# Mutating a nanobody against a bacterial large polyvalent protein-associated domain-containing protein

Target sequence: MGIEEILQRDSKYKYMLLGRMQSDCEYYLGFGNRNQSRLWAGNEEKQIEYMKQLYNSFDEDEKPQWLSMSQILDYARQMIPSAE

Starting nanobody (VHH) sequence: QVQLQESGGGLVQPGGSLRLSCAASGFTFSDYYESWVRQAPEKGLEWVSTIFPISGYAYYKDSVKGRFTVSRDNAKNTLYLQMNSLKPEDAAQYYCARGRSFLTPSSLGRLPLRGQGTQVTVSS

Predicted starting complex, target first:
Amino acid sequence: MGIEEILQRDSKYKYMLLGRMQSDCEYYLGFGNRNQSRLWAGNEEKQIEYMKQLYNSFDEDEKPQWLSMSQILDYARQMIPSAE
Amino acid sequence: QVQLQESGGGLVQPGGSLRLSCAASGFTFSDYYESWVRQAPEKGLEWVSTIFPISGYAYYKDSVKGRFTVSRDNAKNTLYLQMNSLKPEDAAQYYCARGRSFLTPSSLGRLPLRGQGTQVTVSS
Repeated sequence: MGIEEILQRDSKYKYMLLGRMQSDCEYYLGFGNRNQSRLWAGNEEKQIEYMKQLYNSFDEDEKPQWLSMSQILDYARQMIPSAE
Repeated sequence: QVQLQESGGGLVQPGGSLRLSCAASGFTFSDYYESWVRQAPEKGLEWVSTIFPISGYAYYKDSVKGRFTVSRDNAKNTLYLQMNSLKPEDAAQYYCARGRSFLTPSSLGRLPLRGQGTQVTVSS
């Protein structure tokens, strides 16, 4: 399922997928030893790009309270260590 | 007060199965990362599995993937570990743990374990 199709889904689906993608990042950075096979989006750059788009798809008062853009950017810094 | 109590361990033959339980009290169970860790004699703590609070997805140490299944029953405040196809190398004291932060290799050594754990022994 591509990102355009995901962004058209209901909020419950989008919250659950964003939560899954966060947990994939946590696993990748921890005991997953940077294995990209468990990243939902398939690689580090896509994972971060999709999380940003999902997060931004919520209106400000509907943003998830358990994840911030600064955390997504922190995952990016840790997962994509070279310049851009 | 927060309490975790592991149970369900025992003696099984290689290839056998056990189901461990971790009863939790004193907190809202579903808000936390929940993990199983184990310790064999003269070895350090070893991560086995984690289930994440928001996604509910589970992650496993490679050597147990396909044989172990972690799950939770939020109504009973209980975490489970179904262990199938047990091998001698799975023998250990098993502990459950929870945290508001994710369990990582660097945080594993600081893990506050609850209760006594439950012993799994695999031998004929």

The target site is mostly helical. Small G19 and S23 lie among charged R20, D24, E26 and R38, while Y27 and the loop residues F31 and W66 offer aromatic surfaces.

In the starting binder's CDR2, F52 rests on target S23, I54 on target W66 and Y57 on target R20, and Y59 hydrogen-bonds to target D24. CDR3 covers target E26, G30 and F31, and framework W47 meets target Y27 and F31. Numbering is sequential along each chain, with no antibody scheme.

All structures here are modeled, and the effects on binding are computed estimates that no experiment has tested. Each round mutates the best design so far, called the template.

## Round 1: F52N

With F52N, predicted binding comes out much stronger than for the starting design. The CDR2 phenylalanine simply rests against target S23. Asparagine keeps that contact and adds hydrogen bonds to S23 and the target's G19 backbone, so a compact amide seems better matched to these polar groups. Binder A58 and Y59 also gain hydrogen bonds, to target R38 and the R20 backbone respectively. F52N enters the template.

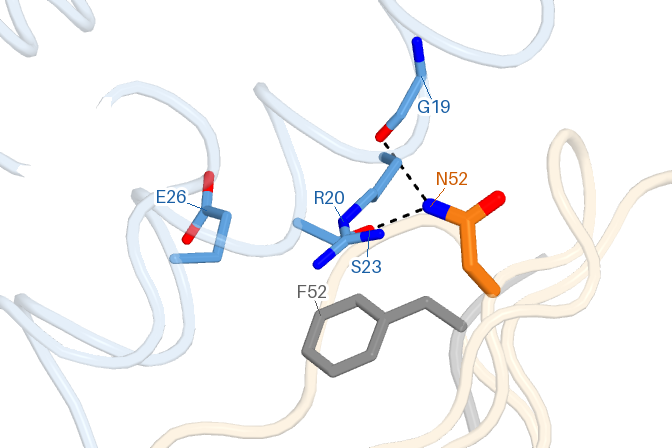
F52N, with the old side chain in gray, the new one in orange, and target G19, R20, S23 and E26 in blue. Dashes in these pictures mark polar contacts in a single prediction; the description keeps to bonds found in a majority of the models.

## Round 2: Y59N

When modeled, Y59N hurts binding badly. This CDR2 tyrosine lies across target S23, D24, Y27 and R38, hydrogen-bonding to D24 and the backbones of R20 and D24. The variant cannot be placed reliably on the target, plausibly because asparagine lacks the ring's reach and surface. The template keeps Y59.

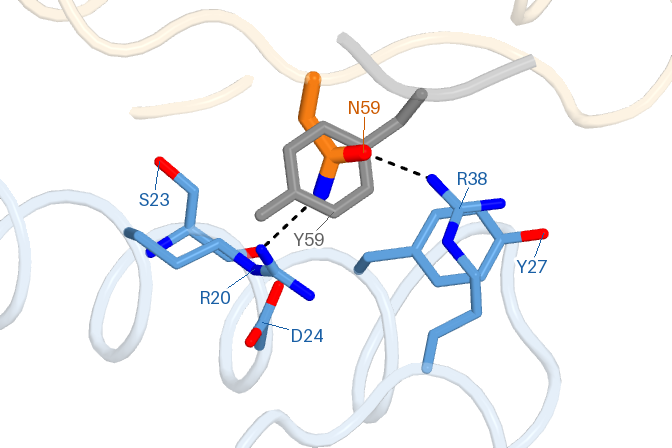
Y59N beside target R20, S23, D24, Y27 and R38.

## Round 3: Y33S

Compared with the template, the binder carrying Y33S shows a loss of predicted affinity. Y33, in CDR1, hydrogen-bonds to target S23, whereas serine is probably too short and makes no lasting contact. Binder N52 and F102 also stop packing against S23, and new contacts elsewhere do not compensate. The mutation is dropped.

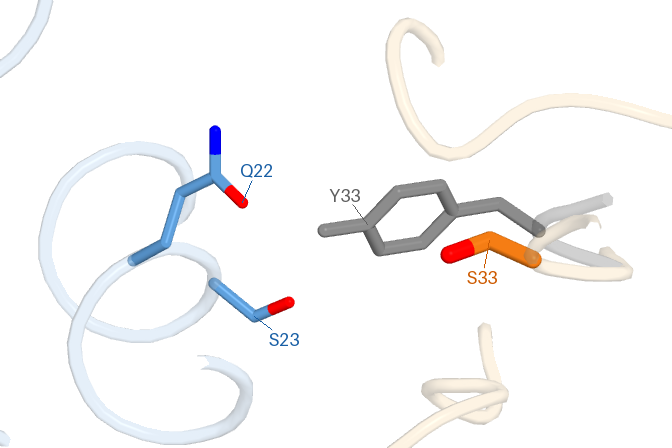
Y33S beside target Q22 and S23.

## Round 4: Y57F/L103P

The Y57F/L103P variant, set against the template, is predicted to be a stronger binder. In CDR2, F57 still lies against target R20 but gives up the tyrosine's hydrogen bond to it. In CDR3, P103 only grazes target F31, where leucine packed.

These reduced contacts do not explain the gain. Proline may stiffen the loop usefully, but neither mutation is tested alone. Both are carried forward.

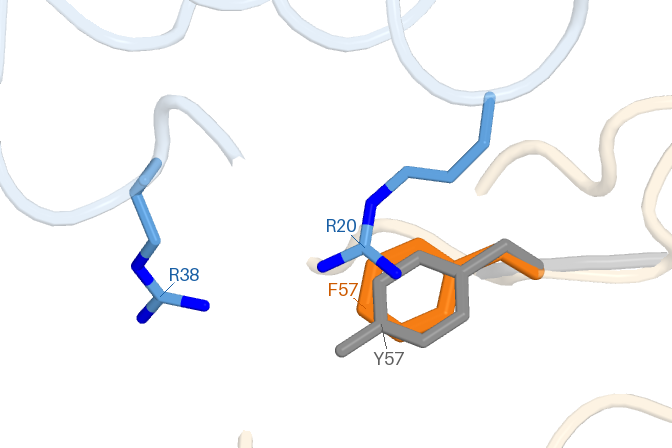
Y57F beside target R20 and R38.

## Round 5: Y59F

Y59F renders the binder less potent at binding in the model. Phenylalanine preserves the packing against target S23, D24 and Y27 but loses the hydrogen bonds to D24 and the R20 and D24 backbones. Because only the hydroxyl is removed, the comparison suggests that those bonds matter. Y59 stays.

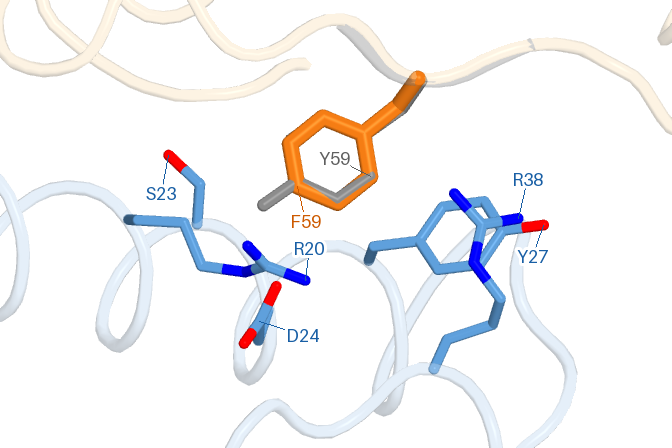
Y59F beside target R20, S23, D24 and Y27.

## Round 6: Y33F/N52V

Consider Y33F/N52V, which worsens predicted binding. Both binder positions lose their hydrogen bonds to target S23 and now scarcely reach it, and valine cannot bond to the target's G19 backbone as asparagine does. Removing polar partners from this patch is the likely cost, though it cannot be divided between the mutations. Neither is kept.

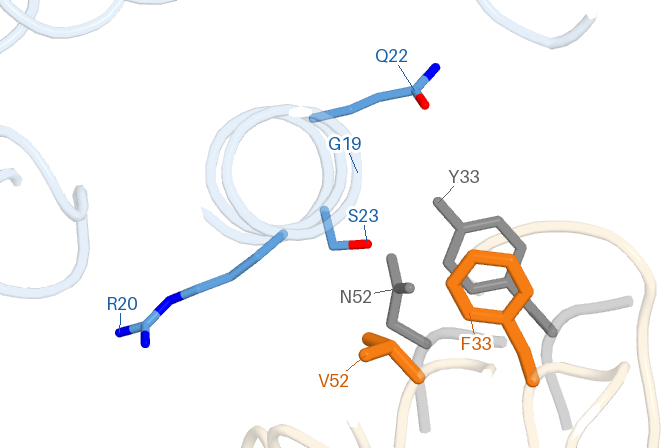
Y33F/N52V beside target G19, R20, Q22 and S23.

## Round 7: Y59V

With Y59V, computed binding comes out far weaker than for the template. No dependable bound arrangement emerges. Short, branched valine presumably can neither span target S23, D24 and Y27 as tyrosine does nor replace its hydrogen bonds. The template is unchanged.

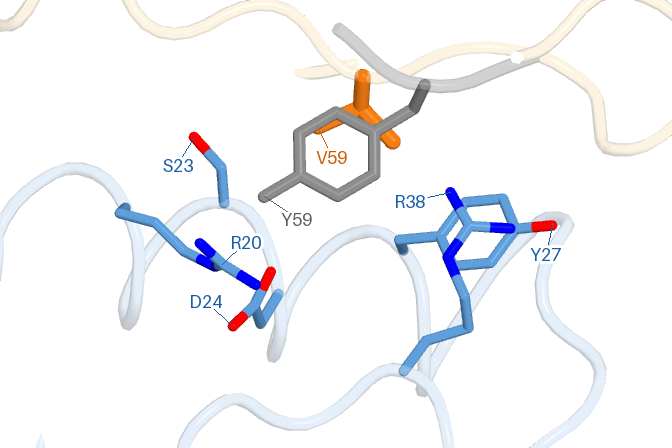
Y59V beside target S23, D24 and Y27.

## Round 8: I54M/Y59F

Evaluated in the model, I54M/Y59F harms binding severely. In the template, CDR2 residue I54 touches target G19 and W66, and Y59 bonds to target D24. The variant's placement is too uncertain to assign contacts. Y59F alone has a smaller predicted cost, which suggests that the longer, more flexible methionine adds to the damage in this pairing. Both are discarded.

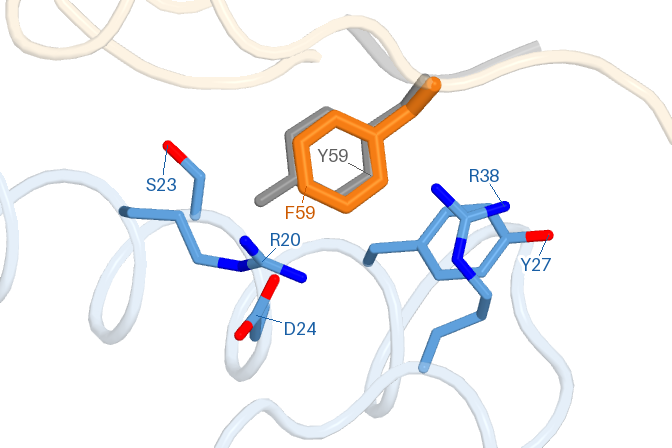
Y59F beside target R20, S23, D24, Y27 and R38.

## Round 9: I54H

Relative to the template, the binder carrying I54H shows a gain in predicted affinity. Histidine meets the same target residues as isoleucine, G19 and W66, so the contacts give no clear reason. Its flat, polar ring may fit better between a tryptophan and the backbone exposed at a glycine. I54H joins the template.

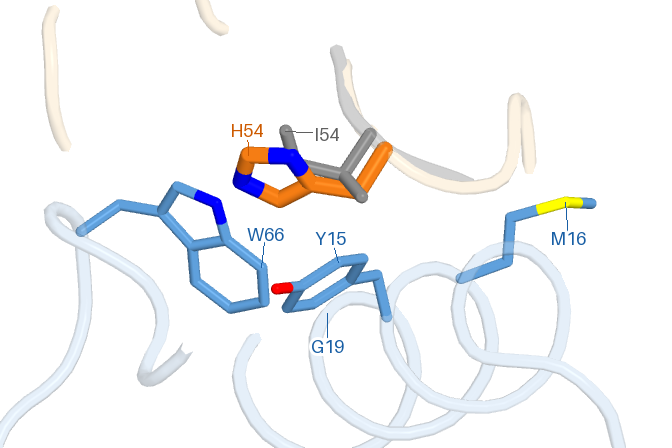
I54H beside target Y15, M16, G19 and W66.

## Round 10: F102L

The F102L variant is expected to bind more strongly than the template. The CDR3 phenylalanine lies against target S23, E26 and Y27. Leucine retains only the Y27 packing, but its backbone now hydrogen-bonds to E26.

The smaller side chain may let its neighbors settle. Binder T104 reaches target G30 and binder Y59 gains a hydrogen bond to target S23. At that same serine, binder Y33 trades its hydrogen bond for packing and N52 loses its packing. F102L is carried forward.

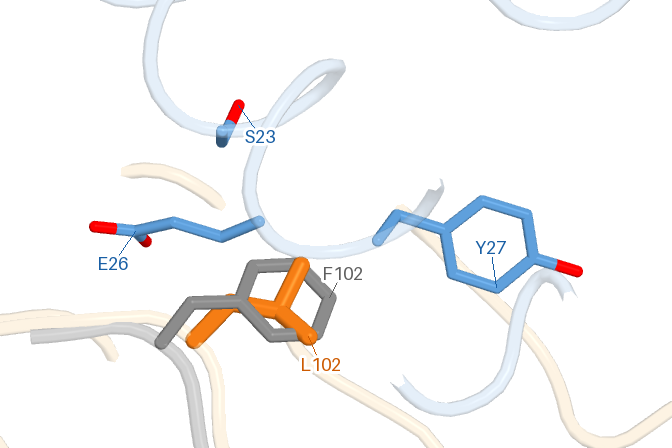
F102L beside target S23, E26 and Y27.

## Round 11: F57E/Y59L

F57E/Y59L makes the binder far less potent at binding, by prediction. Glutamate stays against target R20 and forms salt bridges with R20 and R38. Leucine touches target Y27 and R38 but abandons tyrosine's packing and hydrogen bonds at S23 and D24. The new charge pairs apparently cannot repay that loss, although the effect of F57E alone is unknown. The pair is rejected.

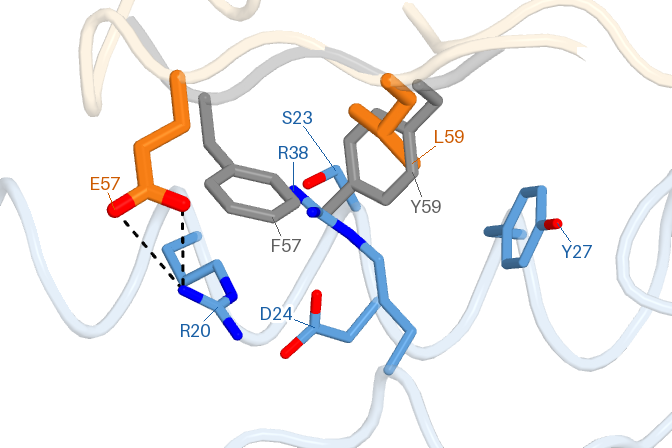
F57E/Y59L beside target R20, S23, D24, Y27 and R38.

## Round 12: Y33H

Take Y33H, which sharply worsens modeled binding. Histidine hydrogen-bonds to target S23 where tyrosine packed against it, and binder Y59 loses its own bond to that serine. The smaller ring may therefore sacrifice packing while merely exchanging one hydrogen bond for another. Y33 remains.

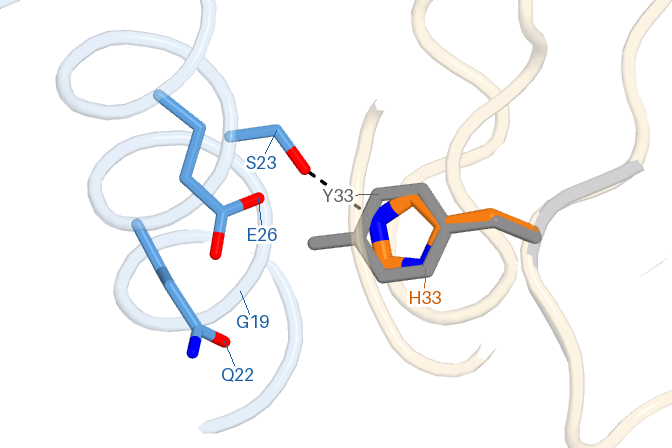
Y33H beside target G19, Q22, S23 and E26.

## Round 13: Y59W

With Y59W, predicted binding falls far below that of the template. Modeling yields no trustworthy complex. Tryptophan is aromatic, but it is bulkier and has no hydroxyl, so it probably cannot reproduce tyrosine's fit against target S23 and D24. It is not adopted.

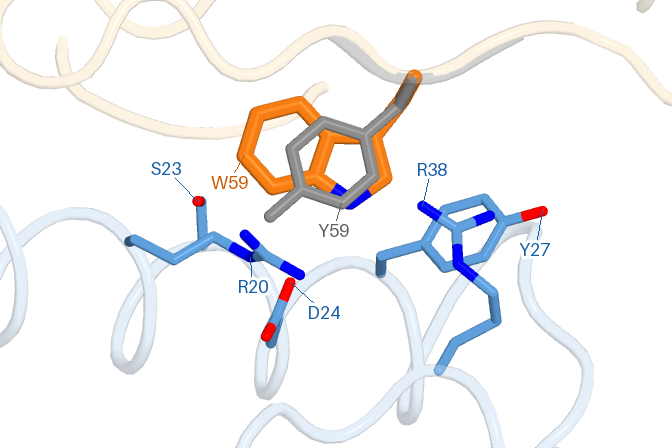
Y59W laid onto the template's pose, beside target S23, D24 and Y27.

## Round 14: N52Y/F57W

On computational evaluation, N52Y/F57W hurts binding greatly. Y52 replaces asparagine's hydrogen bonds with bonds to the target's M16 and R20 backbones and packs broadly along the helix. W57 keeps target R20, adds R38 and hydrogen-bonds to D24.

However, the binder shifts, pulling its H54 off target G19 and W66 and its S55 off target M16. The added bulk seems to win local contacts at the expense of the overall fit. The template stands.

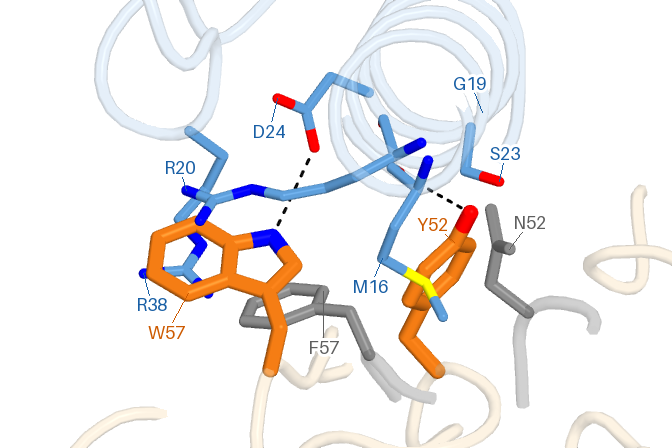
N52Y/F57W beside target M16, G19, R20, S23, D24 and R38.

## Round 15: Y59R

Compared with the template, the Y59R binder shows a large loss of predicted affinity. Arginine forms a salt bridge with target D24 and still lies against Y27, but it brings positive charge close to target R20 and R38. Tyrosine's contacts with target S23 disappear, as do the hydrogen bonds of binder N52. Repulsion and this disruption probably outweigh the salt bridge. Y59 is retained.

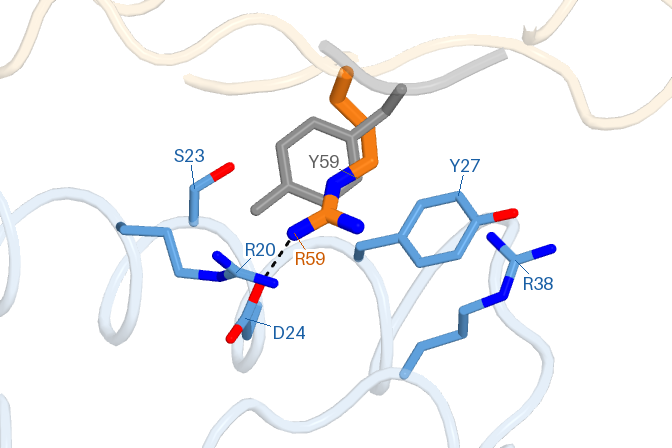
Y59R beside target R20, D24, Y27 and R38.

## Round 16: Y33D

The Y33D variant, set against the template, is computed to be a much weaker binder. Aspartate only brushes target S23, against which the tyrosine packed. Binder N52 loses its hydrogen bond to the target's G19 backbone and binder Y59 its bond to S23, suggesting that the ring helps position its neighbors. Y33D is set aside.

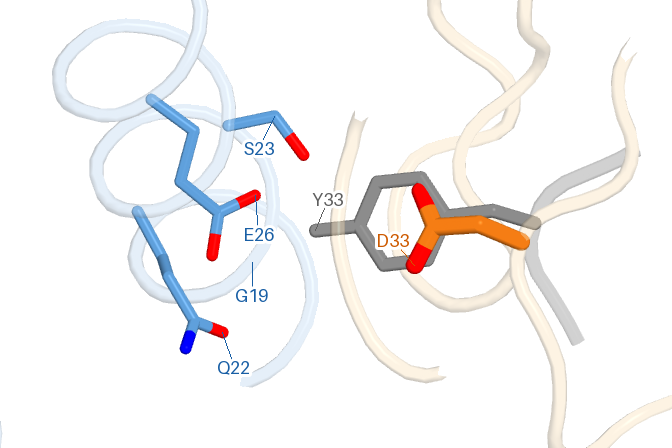
Y33D beside target G19, Q22, S23 and E26.

## Round 17: Y59Q

Y59Q leaves the binder with far lower predicted binding potency. Glutamine hydrogen-bonds to target D24, R38 and the S23 backbone and touches Y27, yet the ring's packing against S23 and D24 is gone. Binder Y33, H54 and S55 each lose packing too. Hydrogen bonds alone appear unable to substitute for tyrosine, which stays.

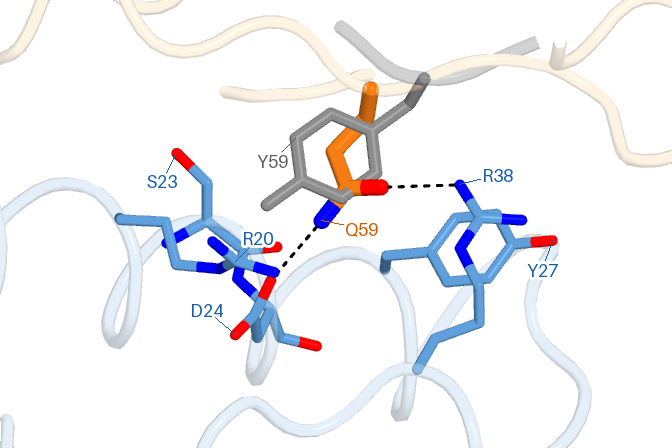
Y59Q beside target S23, D24, Y27 and R38.

## Round 18: Y33R

Consider Y33R, which is expected to weaken binding greatly. Arginine exchanges tyrosine's packing for hydrogen bonds to target Q22, S23 and the G19 backbone. Binder N52 loses its bond to that backbone, and binder H54 leaves target G19 and W66. The long side chain may be competing with CDR2 for the same patch. It is not kept.

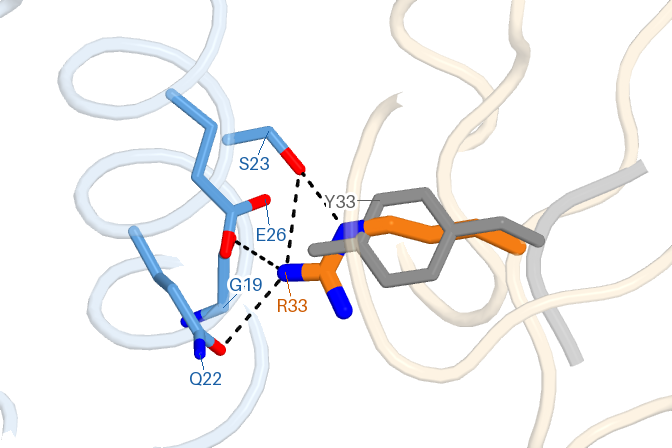
Y33R beside target G19, Q22, S23 and E26.

## Round 19: T104Y

With T104Y, modeled binding comes out much weaker than for the template. This CDR3 threonine sits against target G30, and the variant finds no convincing position on the target. Glycine allows a close approach, which may leave no room for a large ring. T104 stays.

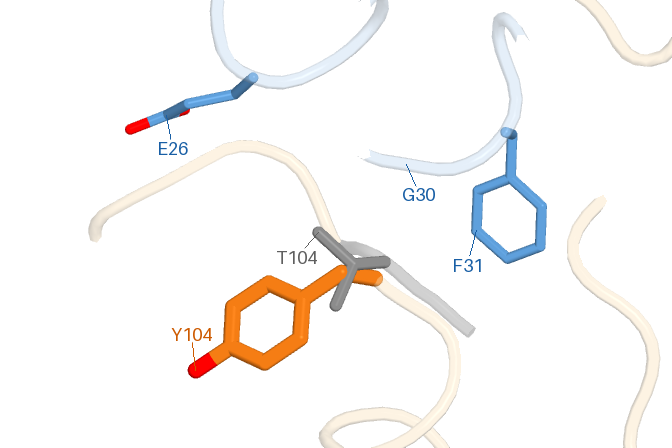
T104Y laid onto the template's pose, beside target E26, G30 and F31.

## The resulting design

The best design is F52N/I54H/Y57F/F102L/L103P, the template since round 10. It is predicted to bind far more strongly than the starting nanobody, and its interface is modeled with confidence.

Final sequence: QVQLQESGGGLVQPGGSLRLSCAASGFTFSDYYESWVRQAPEKGLEWVSTINPHSGFAYYKDSVKGRFTVSRDNAKNTLYLQMNSLKPEDAAQYYCARGRSLPTPSSLGRLPLRGQGTQVTVSS

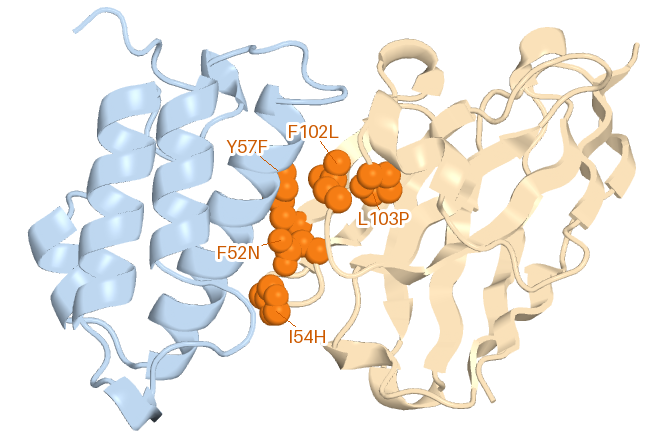
The whole final complex, with the target in pale blue, the binder in pale orange, and side chains that differ from the start as orange spheres.

## What this target wants from a binder

The predictions favor a binder that combines packing with hydrogen bonds around target G19, S23 and D24. Tyrosine at binder position 59 supplies both and outperforms every replacement tried. Tyrosine is also preferred at 33, along with a compact, polar asparagine at 52.

Around that core, the models favor histidine at binder position 54, facing target W66, and leucine at 102, facing target Y27. Binder F57 and P103 are supported only as a pair. The binder's small T104 sits at target G30, while its W47 and P105, never varied, cover target F31.

The predictions argue against extra bulk at binder position 104 or at 52 and 57 together, positive charge at 59, and short or charged side chains at 33. They also disfavor new hydrogen bonds or salt bridges that come at the cost of the contacts made by binder Y33, N52, H54 and Y59.